# Designing a minibinder against a bacterial MarR family regulator

A phenylalanine stands out from a helix near the N-terminus of the target, a bacterial transcriptional regulator of the MarR family. The site runs from this aromatic ring, past a cluster of charged side chains, to a proline-rich patch farther along the chain.

Target sequence: MDKLSPWELWTLNFEFSMAVMAEVEPEVRALGLEMKEFFLLGKLDDHPYPAELARVLITPKPSITFMVKRMEAAGFVQRETEAGDLRRFRLTLTRSGRKAMEAARAILDDAFGRRLARISAGERAELARLLTRLMGERARPR

Starting design, an 84-residue minibinder: MKRKYKNVKVKFIDDFDDLSDEDLKKLAEDLKYVIENYADDSEVRWLIWQAVIDRNPDGSVTFDFASEYEPFLKRIIRKYLKKR

Every structure here is a model, and every change in binding is computed, not measured at the bench. Each step edits the running best and is compared with it.

## Step 1: S42K and Q50Y

S42K and Q50Y, both in the binder's second helix, are predicted to impair binding. Beforehand, Ser42 rests against target Phe14 and Gln50 grazes target Lys36. Afterward the model cannot place the binder reliably. Either larger side chain might crowd the interface, but their effects cannot be separated, and the starting design stays.

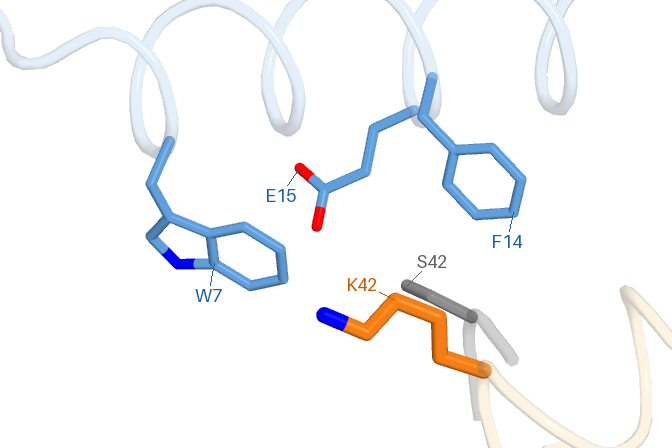
S42K near target Trp7, Phe14 and Glu15, with the old side chain in gray, the new one in orange and target residues in blue. Here and below, any dashes link polar atoms that lie close in one sampled model; the description keeps to bonds found in a majority of the models.

## Step 2: W46M

W46M, in the same helix, ranks lower than the starting design. Binder Trp46 only brushes target Phe14, yet swapping its rigid ring for a flexible methionine leaves the binder's placement uncertain. So faint a contact does not explain the loss. Trp46 stays.

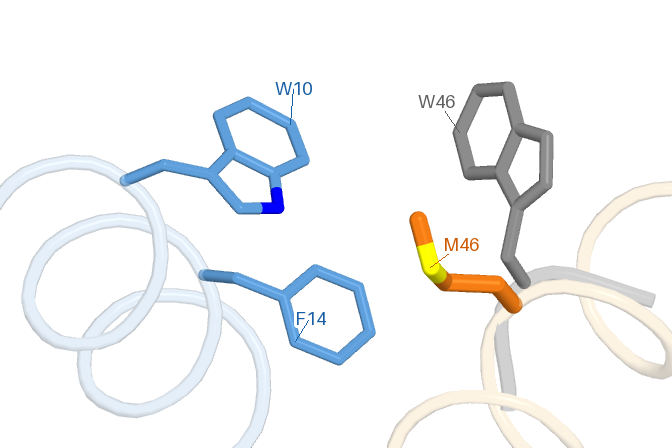
W46M beside target Trp10 and Phe14.

## Step 3: R55G

R55G, in the binder's second strand, gives a predicted loss. Arg55 forms salt bridges with target Glu25 and Glu34 and lies against Arg29 despite their like charge. With glycine, no dependable complex emerges. The pull of the glutamates probably outweighs the repulsion from Arg29, though glycine may also loosen the strand. Arg55 is retained.

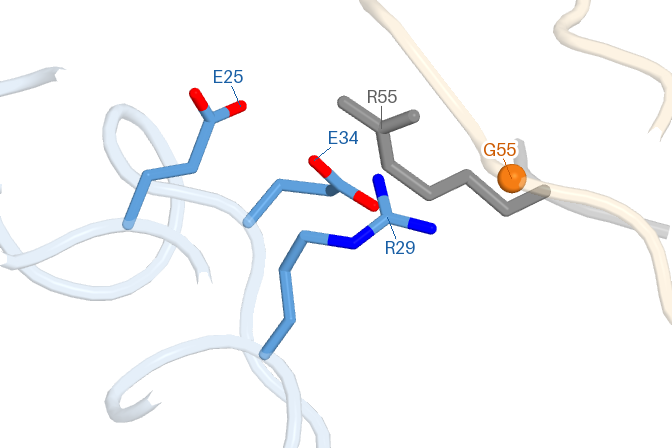
R55G among target Glu25, Arg29 and Glu34.

## Step 4: S42I and R45K

With S42I and R45K in the second helix, the design is predicted to bind better. Where Ser42 meets only target Phe14, Ile42 also reaches Trp7 and Thr11. Lys45 lies against Phe14 as the arginine does. A branched hydrocarbon covering more of this largely nonpolar helix face is a plausible cause, although neither edit is tested alone. Both enter the running best.

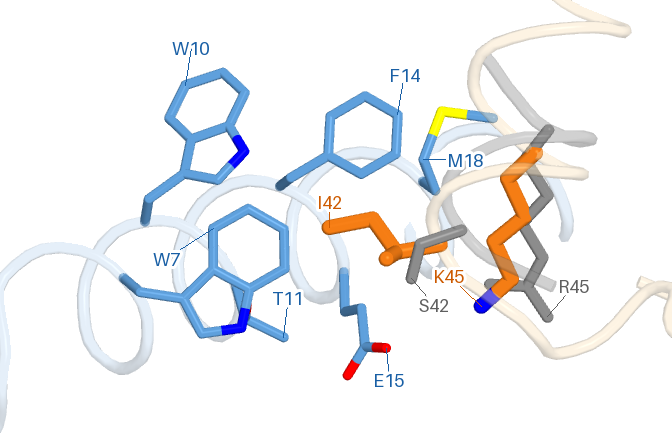
S42I and R45K along target Trp7, Trp10, Thr11, Phe14, Glu15 and Met18.

## Step 5: K45Q

K45Q leaves predicted binding about the same. Binder Gln45 takes over the lysine's contact with target Phe14, and elsewhere binder Arg3 picks up a salt bridge to target Glu25. The aliphatic stem of residue 45 may matter more here than its charge. The running best keeps Lys45.

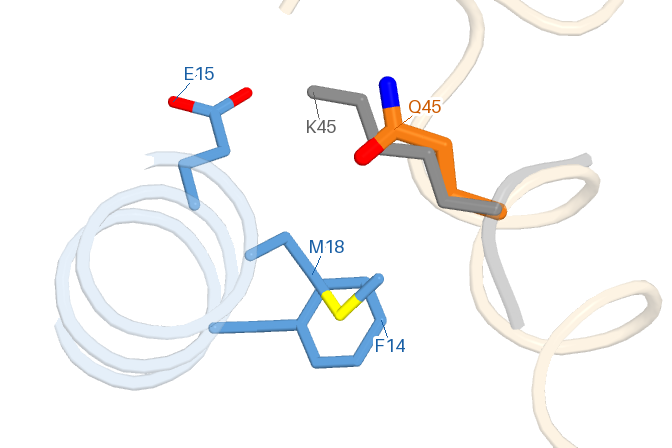
K45Q next to target Phe14, Glu15 and Met18.

## Step 6: D14I, W46V, R55H and E68V

Together, D14I, W46V, R55H and E68V rank far lower. In the running best, the binder's loop residue Asp14 touches target Pro62, Trp46 meets Phe14, Arg55 pairs with Glu25 and Glu34, and Glu68, in the third helix, rests on Pro60. The variant has no trustworthy placement. Histidine, short and mostly neutral, is an unlikely substitute for arginine's salt bridges, but any of the edits could contribute. None is kept.

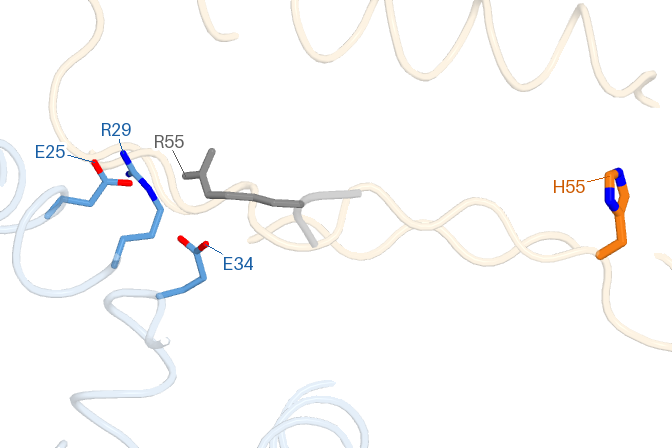
R55H near target Glu25, Arg29 and Glu34, with the variant laid onto the earlier design's pose.

## Step 7: D64H

D64H, in the binder's third strand, is predicted to improve binding. Both side chains contact target Phe66, so the difference presumably lies in the nature of that contact: an imidazole ring is a more natural neighbor for a phenyl ring than a water-seeking carboxylate. His64 is carried forward.

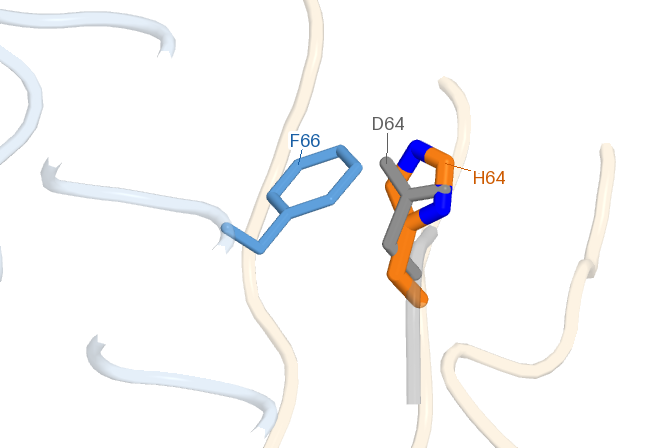
D64H against target Phe66.

## Step 8: E68A

E68A, in the third helix, ranks level with the running best. Alanine still touches target Pro60, which suggests that the contact needs only the base of the binder's side chain and that the acidic tip adds little. Glu68 remains.

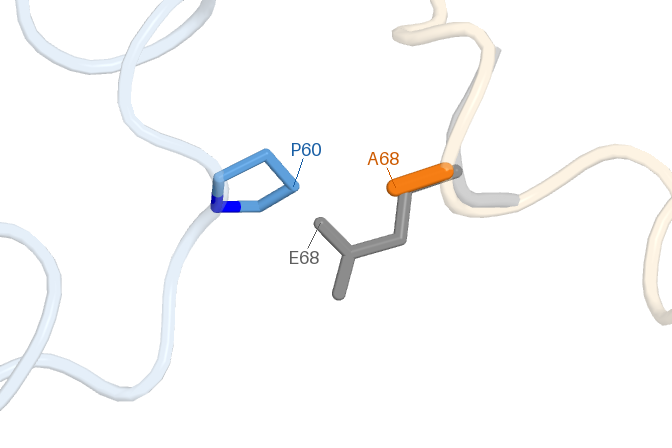
E68A beside target Pro60.

## Step 9: I53V and E68Q

I53V in the second strand and E68Q in the third helix bring no clear predicted change. The shorter Val53 gives up isoleucine's contact with target Glu34 but preserves the backbone hydrogen bond to Arg70. Gln68 sits on target Pro60 as glutamate does. Both trims appear tolerated, and neither is adopted.

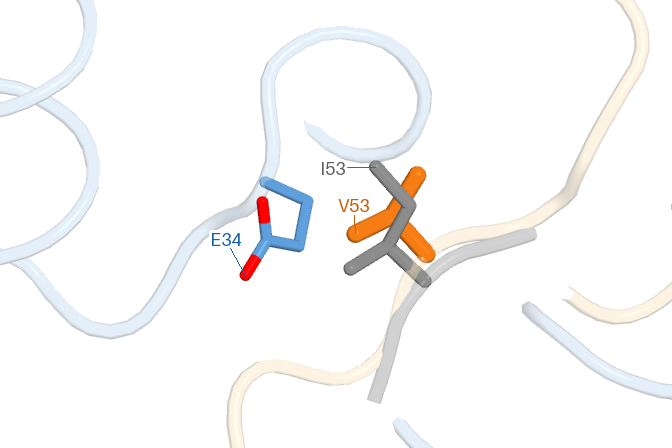
I53V near target Glu34.

## Step 10: V52Y and I53Q

The neighboring strand edits V52Y and I53Q are predicted to bind worse than the running best. Val52 nestles against target Ser63, Phe66 and Met67. Tyr52 leaves Ser63, keeps Phe66 and Met67, and extends to Glu34, Glu37 and Arg70, hydrogen bonding to the last two. Gln53 loses the backbone bond to Arg70 and only skims Glu34.

Elsewhere, binder Arg3 pairs with target Glu25 and Ile13 reaches Phe66. However, binder Gln50 loses its backbone hydrogen bond to target Lys36, Arg55 loses its salt bridge to Glu34, and Asp54 comes close to that same acid. The new contacts seem to cost more useful ones, and both edits are dropped.

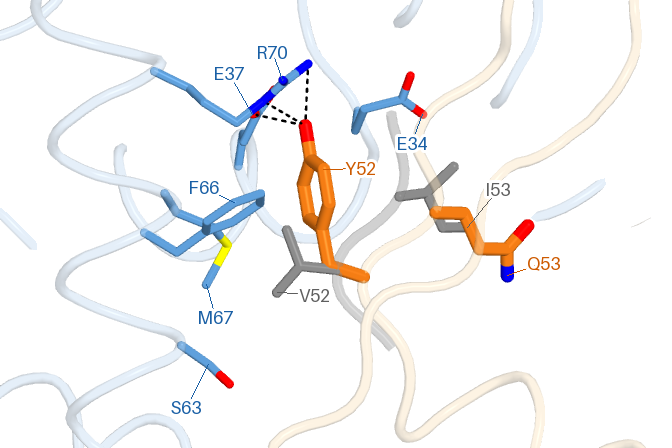
V52Y and I53Q among target Glu34, Glu37, Ser63, Phe66, Met67 and Arg70.

## Step 11: V52N

V52N yields a predicted gain. Binder Asn52 stays against target Ser63 and Phe66 and adds a hydrogen bond to Ser63. The Met67 contact goes, as does the backbone bond from binder Ile53 to target Arg70. Asparagine is close to valine in size, so it probably supplies a partner for the serine without crowding its neighbors. It joins the running best.

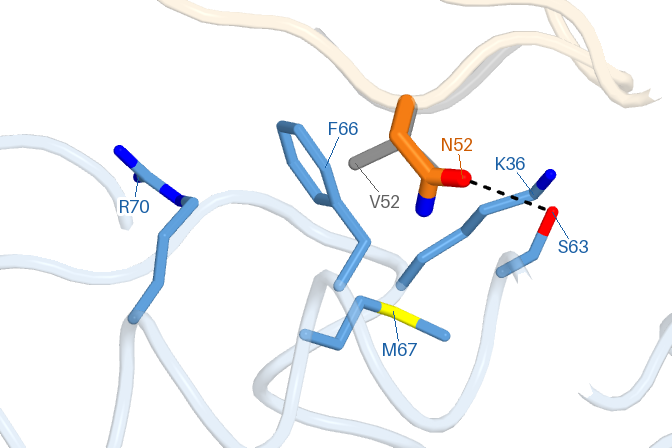
V52N surrounded by target Lys36, Ser63, Phe66, Met67 and Arg70.

## Step 12: A51Y and A66I

A51Y and A66I, both in binder loops, produce a large predicted loss. Ala51 makes a backbone hydrogen bond with target Lys36, and Ala66 sits against Pro60. With the larger residues the model finds no convincing arrangement. One or both alanines may lie where the chains approach too closely for extra bulk. Both alanines stay.

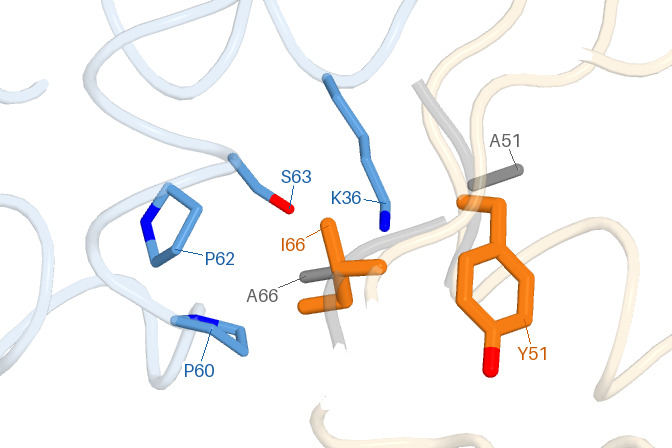
A66I and A51Y near target Lys36, Pro60, Pro62 and Ser63.

## Step 13: W46M

W46M, now made on the current running best, ranks about the same. Met46 contacts target Phe14 as the tryptophan does, while binder Ile53 slips away from target Glu34. The same edit is a predicted loss in step 2, so its effect depends on the surrounding design, perhaps because the intervening edits hold the binder more steadily. Trp46 stays.

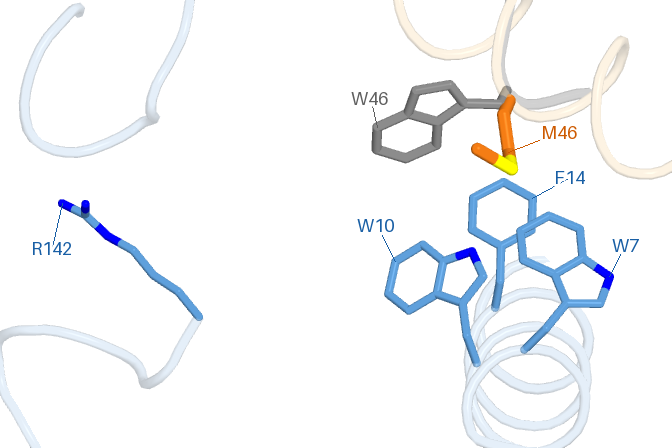
W46M with target Trp7, Trp10, Phe14 and Arg142.

## Step 14: Q50E, R55L, E68R and Y69R

The combination of Q50E, R55L, E68R and Y69R is predicted to impair binding greatly. Binder Glu50 keeps the backbone bond to target Lys36, and both new arginines in the third helix still touch Pro60. Leu55 retains only the contact with target Arg29, losing the salt bridges to Glu25 and Glu34. That is the most visible damage and agrees with step 3, although the other changes in charge may add to it. All are discarded.

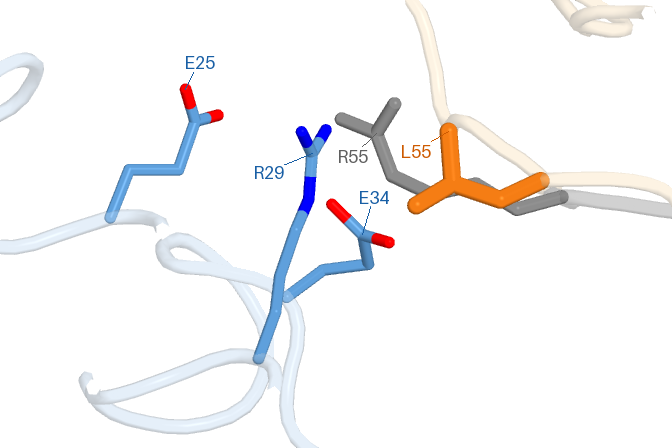
R55L facing target Glu25, Arg29 and Glu34.

## Step 15: D14N, W46F, N52K and R55E

D14N, W46F, N52K and R55E rank far below the running best. The original binder residues contact target Pro62, Phe14, Ser63 with Phe66, and the Glu25 and Glu34 pair, respectively. The variant's position on the target is unresolved. Glu55 would put a negative charge beside those glutamates, and Lys52 may be too long for the space by Ser63, but blame cannot be assigned. The running best is unchanged.

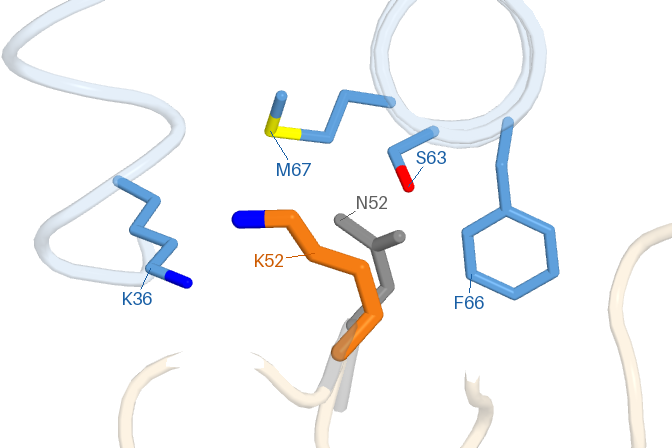
N52K near target Lys36, Ser63, Phe66 and Met67.

## Step 16: I13L, W46M, D54E and R78K

Made together, I13L, W46M, D54E and R78K are predicted to improve binding. In the binder's loop, Leu13 adds target Phe66 to the Pro62 and Ser63 that isoleucine covers. Met46 now spreads across target Trp7 and Trp10 as well as Phe14. In the second strand, Glu54 forfeits aspartate's salt bridge to target Arg70 and merely grazes it and Phe66, while binder Arg55 no longer lies against Glu34 but keeps the salt bridge. Residue 78, in the third helix, has no lasting target contact either way.

Broader nonpolar coverage may account for the gain. Still, W46M alone brings no predicted benefit in steps 2 and 13, and no single edit can be credited. All four are carried forward.

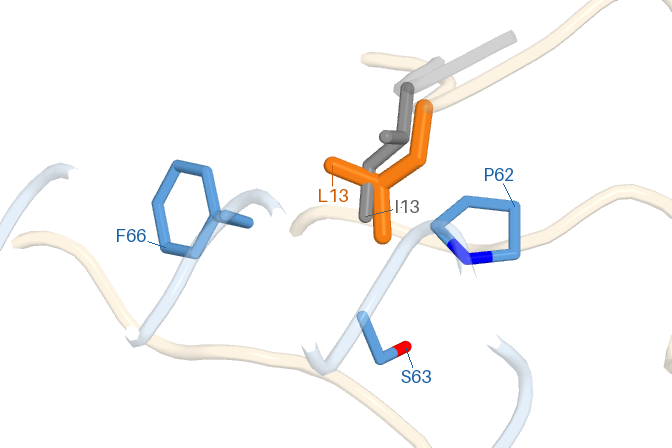
I13L against target Pro62, Ser63 and Phe66.

## Step 17: L13P and I42V

With L13P and I42V, the design is predicted to bind much worse. Val42 keeps the isoleucine's contacts with target Thr11, Phe14 and Glu15. Binder Pro13, however, loses hold of target Pro62, Ser63 and Phe66, and its neighbor Asp14 also leaves Pro62. This points to proline reshaping the loop, although the smaller valine cannot be cleared. Neither edit is kept.

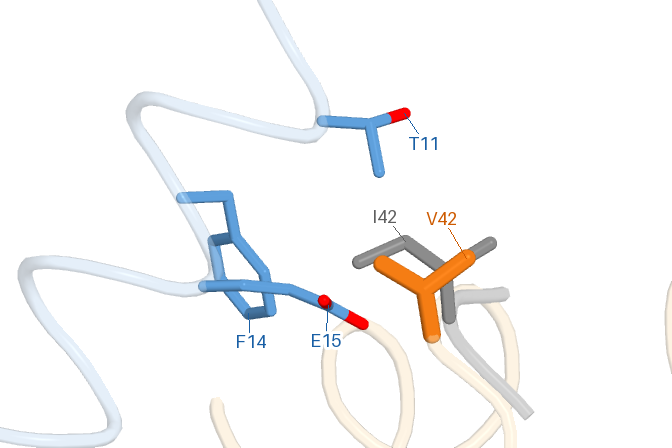
I42V beside target Thr11, Phe14 and Glu15.

## Step 18: N52Y

N52Y, in the second strand, ranks far lower. Tyrosine abandons the hydrogen bond to target Ser63 and, as in step 10, lies against Glu34, Glu37, Phe66, Met67 and Arg70, hydrogen bonding to Glu37 and Arg70. Meanwhile binder Lys45 leaves target Phe14, Gln50 loses its backbone bond to Lys36, and Ile53 leaves Glu34. This time the edit is isolated, and the distant losses suggest that the ring levers the binder out of position. Asn52 stays.

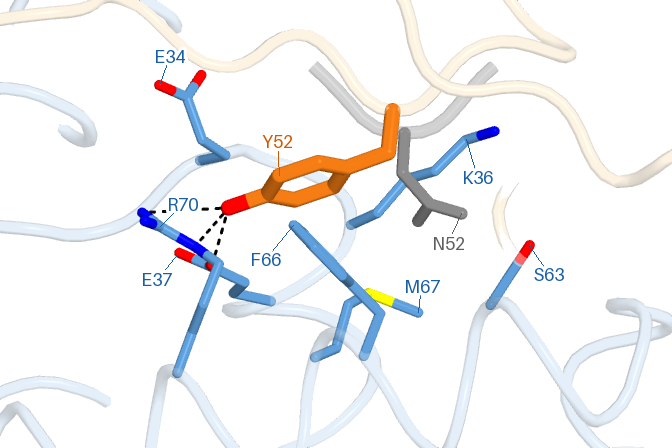
N52Y among target Glu34, Lys36, Glu37, Ser63, Phe66, Met67 and Arg70.

## The final design

The best design overall is the one from step 16, which carries I13L, S42I, R45K, W46M, V52N, D54E, D64H and R78K. It ranks far higher than the start, and its interface is modelled with confidence.

Final sequence: MKRKYKNVKVKFLDDFDDLSDEDLKKLAEDLKYVIENYADDIEVKMLIWQANIERNPDGSVTFHFASEYEPFLKRIIKKYLKKR

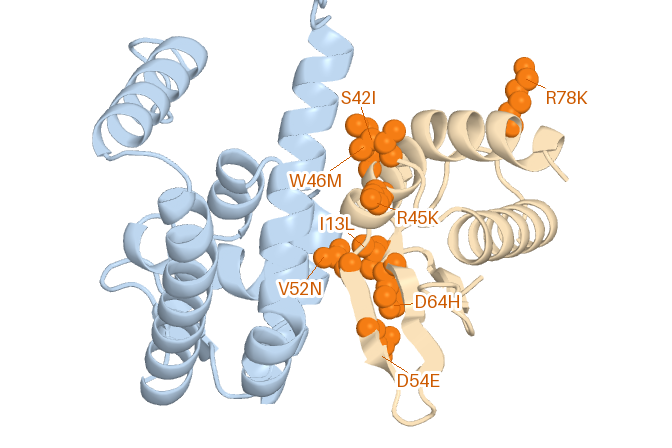
The whole final complex, with the target in pale blue, the binder in pale orange and side chains that differ from the start as orange spheres.

## What this target wants from a binder

The predictions favor nonpolar cover for the target's helix face around Trp7, Trp10, Thr11 and Phe14. Binder Ile42 and Met46 provide it, though methionine's value depends on context. Lys45 lies on Phe14 and pairs with Glu15 in the final model, but glutamine ranks similarly in an earlier design.

At the center, binder Trp49 contacts target Met21, Lys36 and Phe39, and residues 49 to 51 make backbone hydrogen bonds with Lys36. Trp49 is never edited, so its importance is inferred from structure alone. Target Glu25 and Glu34 appear to want a long, positive side chain: every variant that replaces binder Arg55 ranks lower.

Around target Pro62, Ser63 and Phe66, the predictions favor a compact hydrogen-bonding asparagine at binder position 52, histidine over aspartate at 64, and an aliphatic residue such as leucine at 13. Position 68, over target Pro60, tolerates alanine or glutamine, and the salt bridge to target Arg70 seems dispensable.

The clearest things to avoid are removing Arg55 and placing tyrosine at 52, where added contacts come with worse predicted binding. Proline at 13 and bulk at 51 or 66 are also suspect, though each is seen only alongside another edit.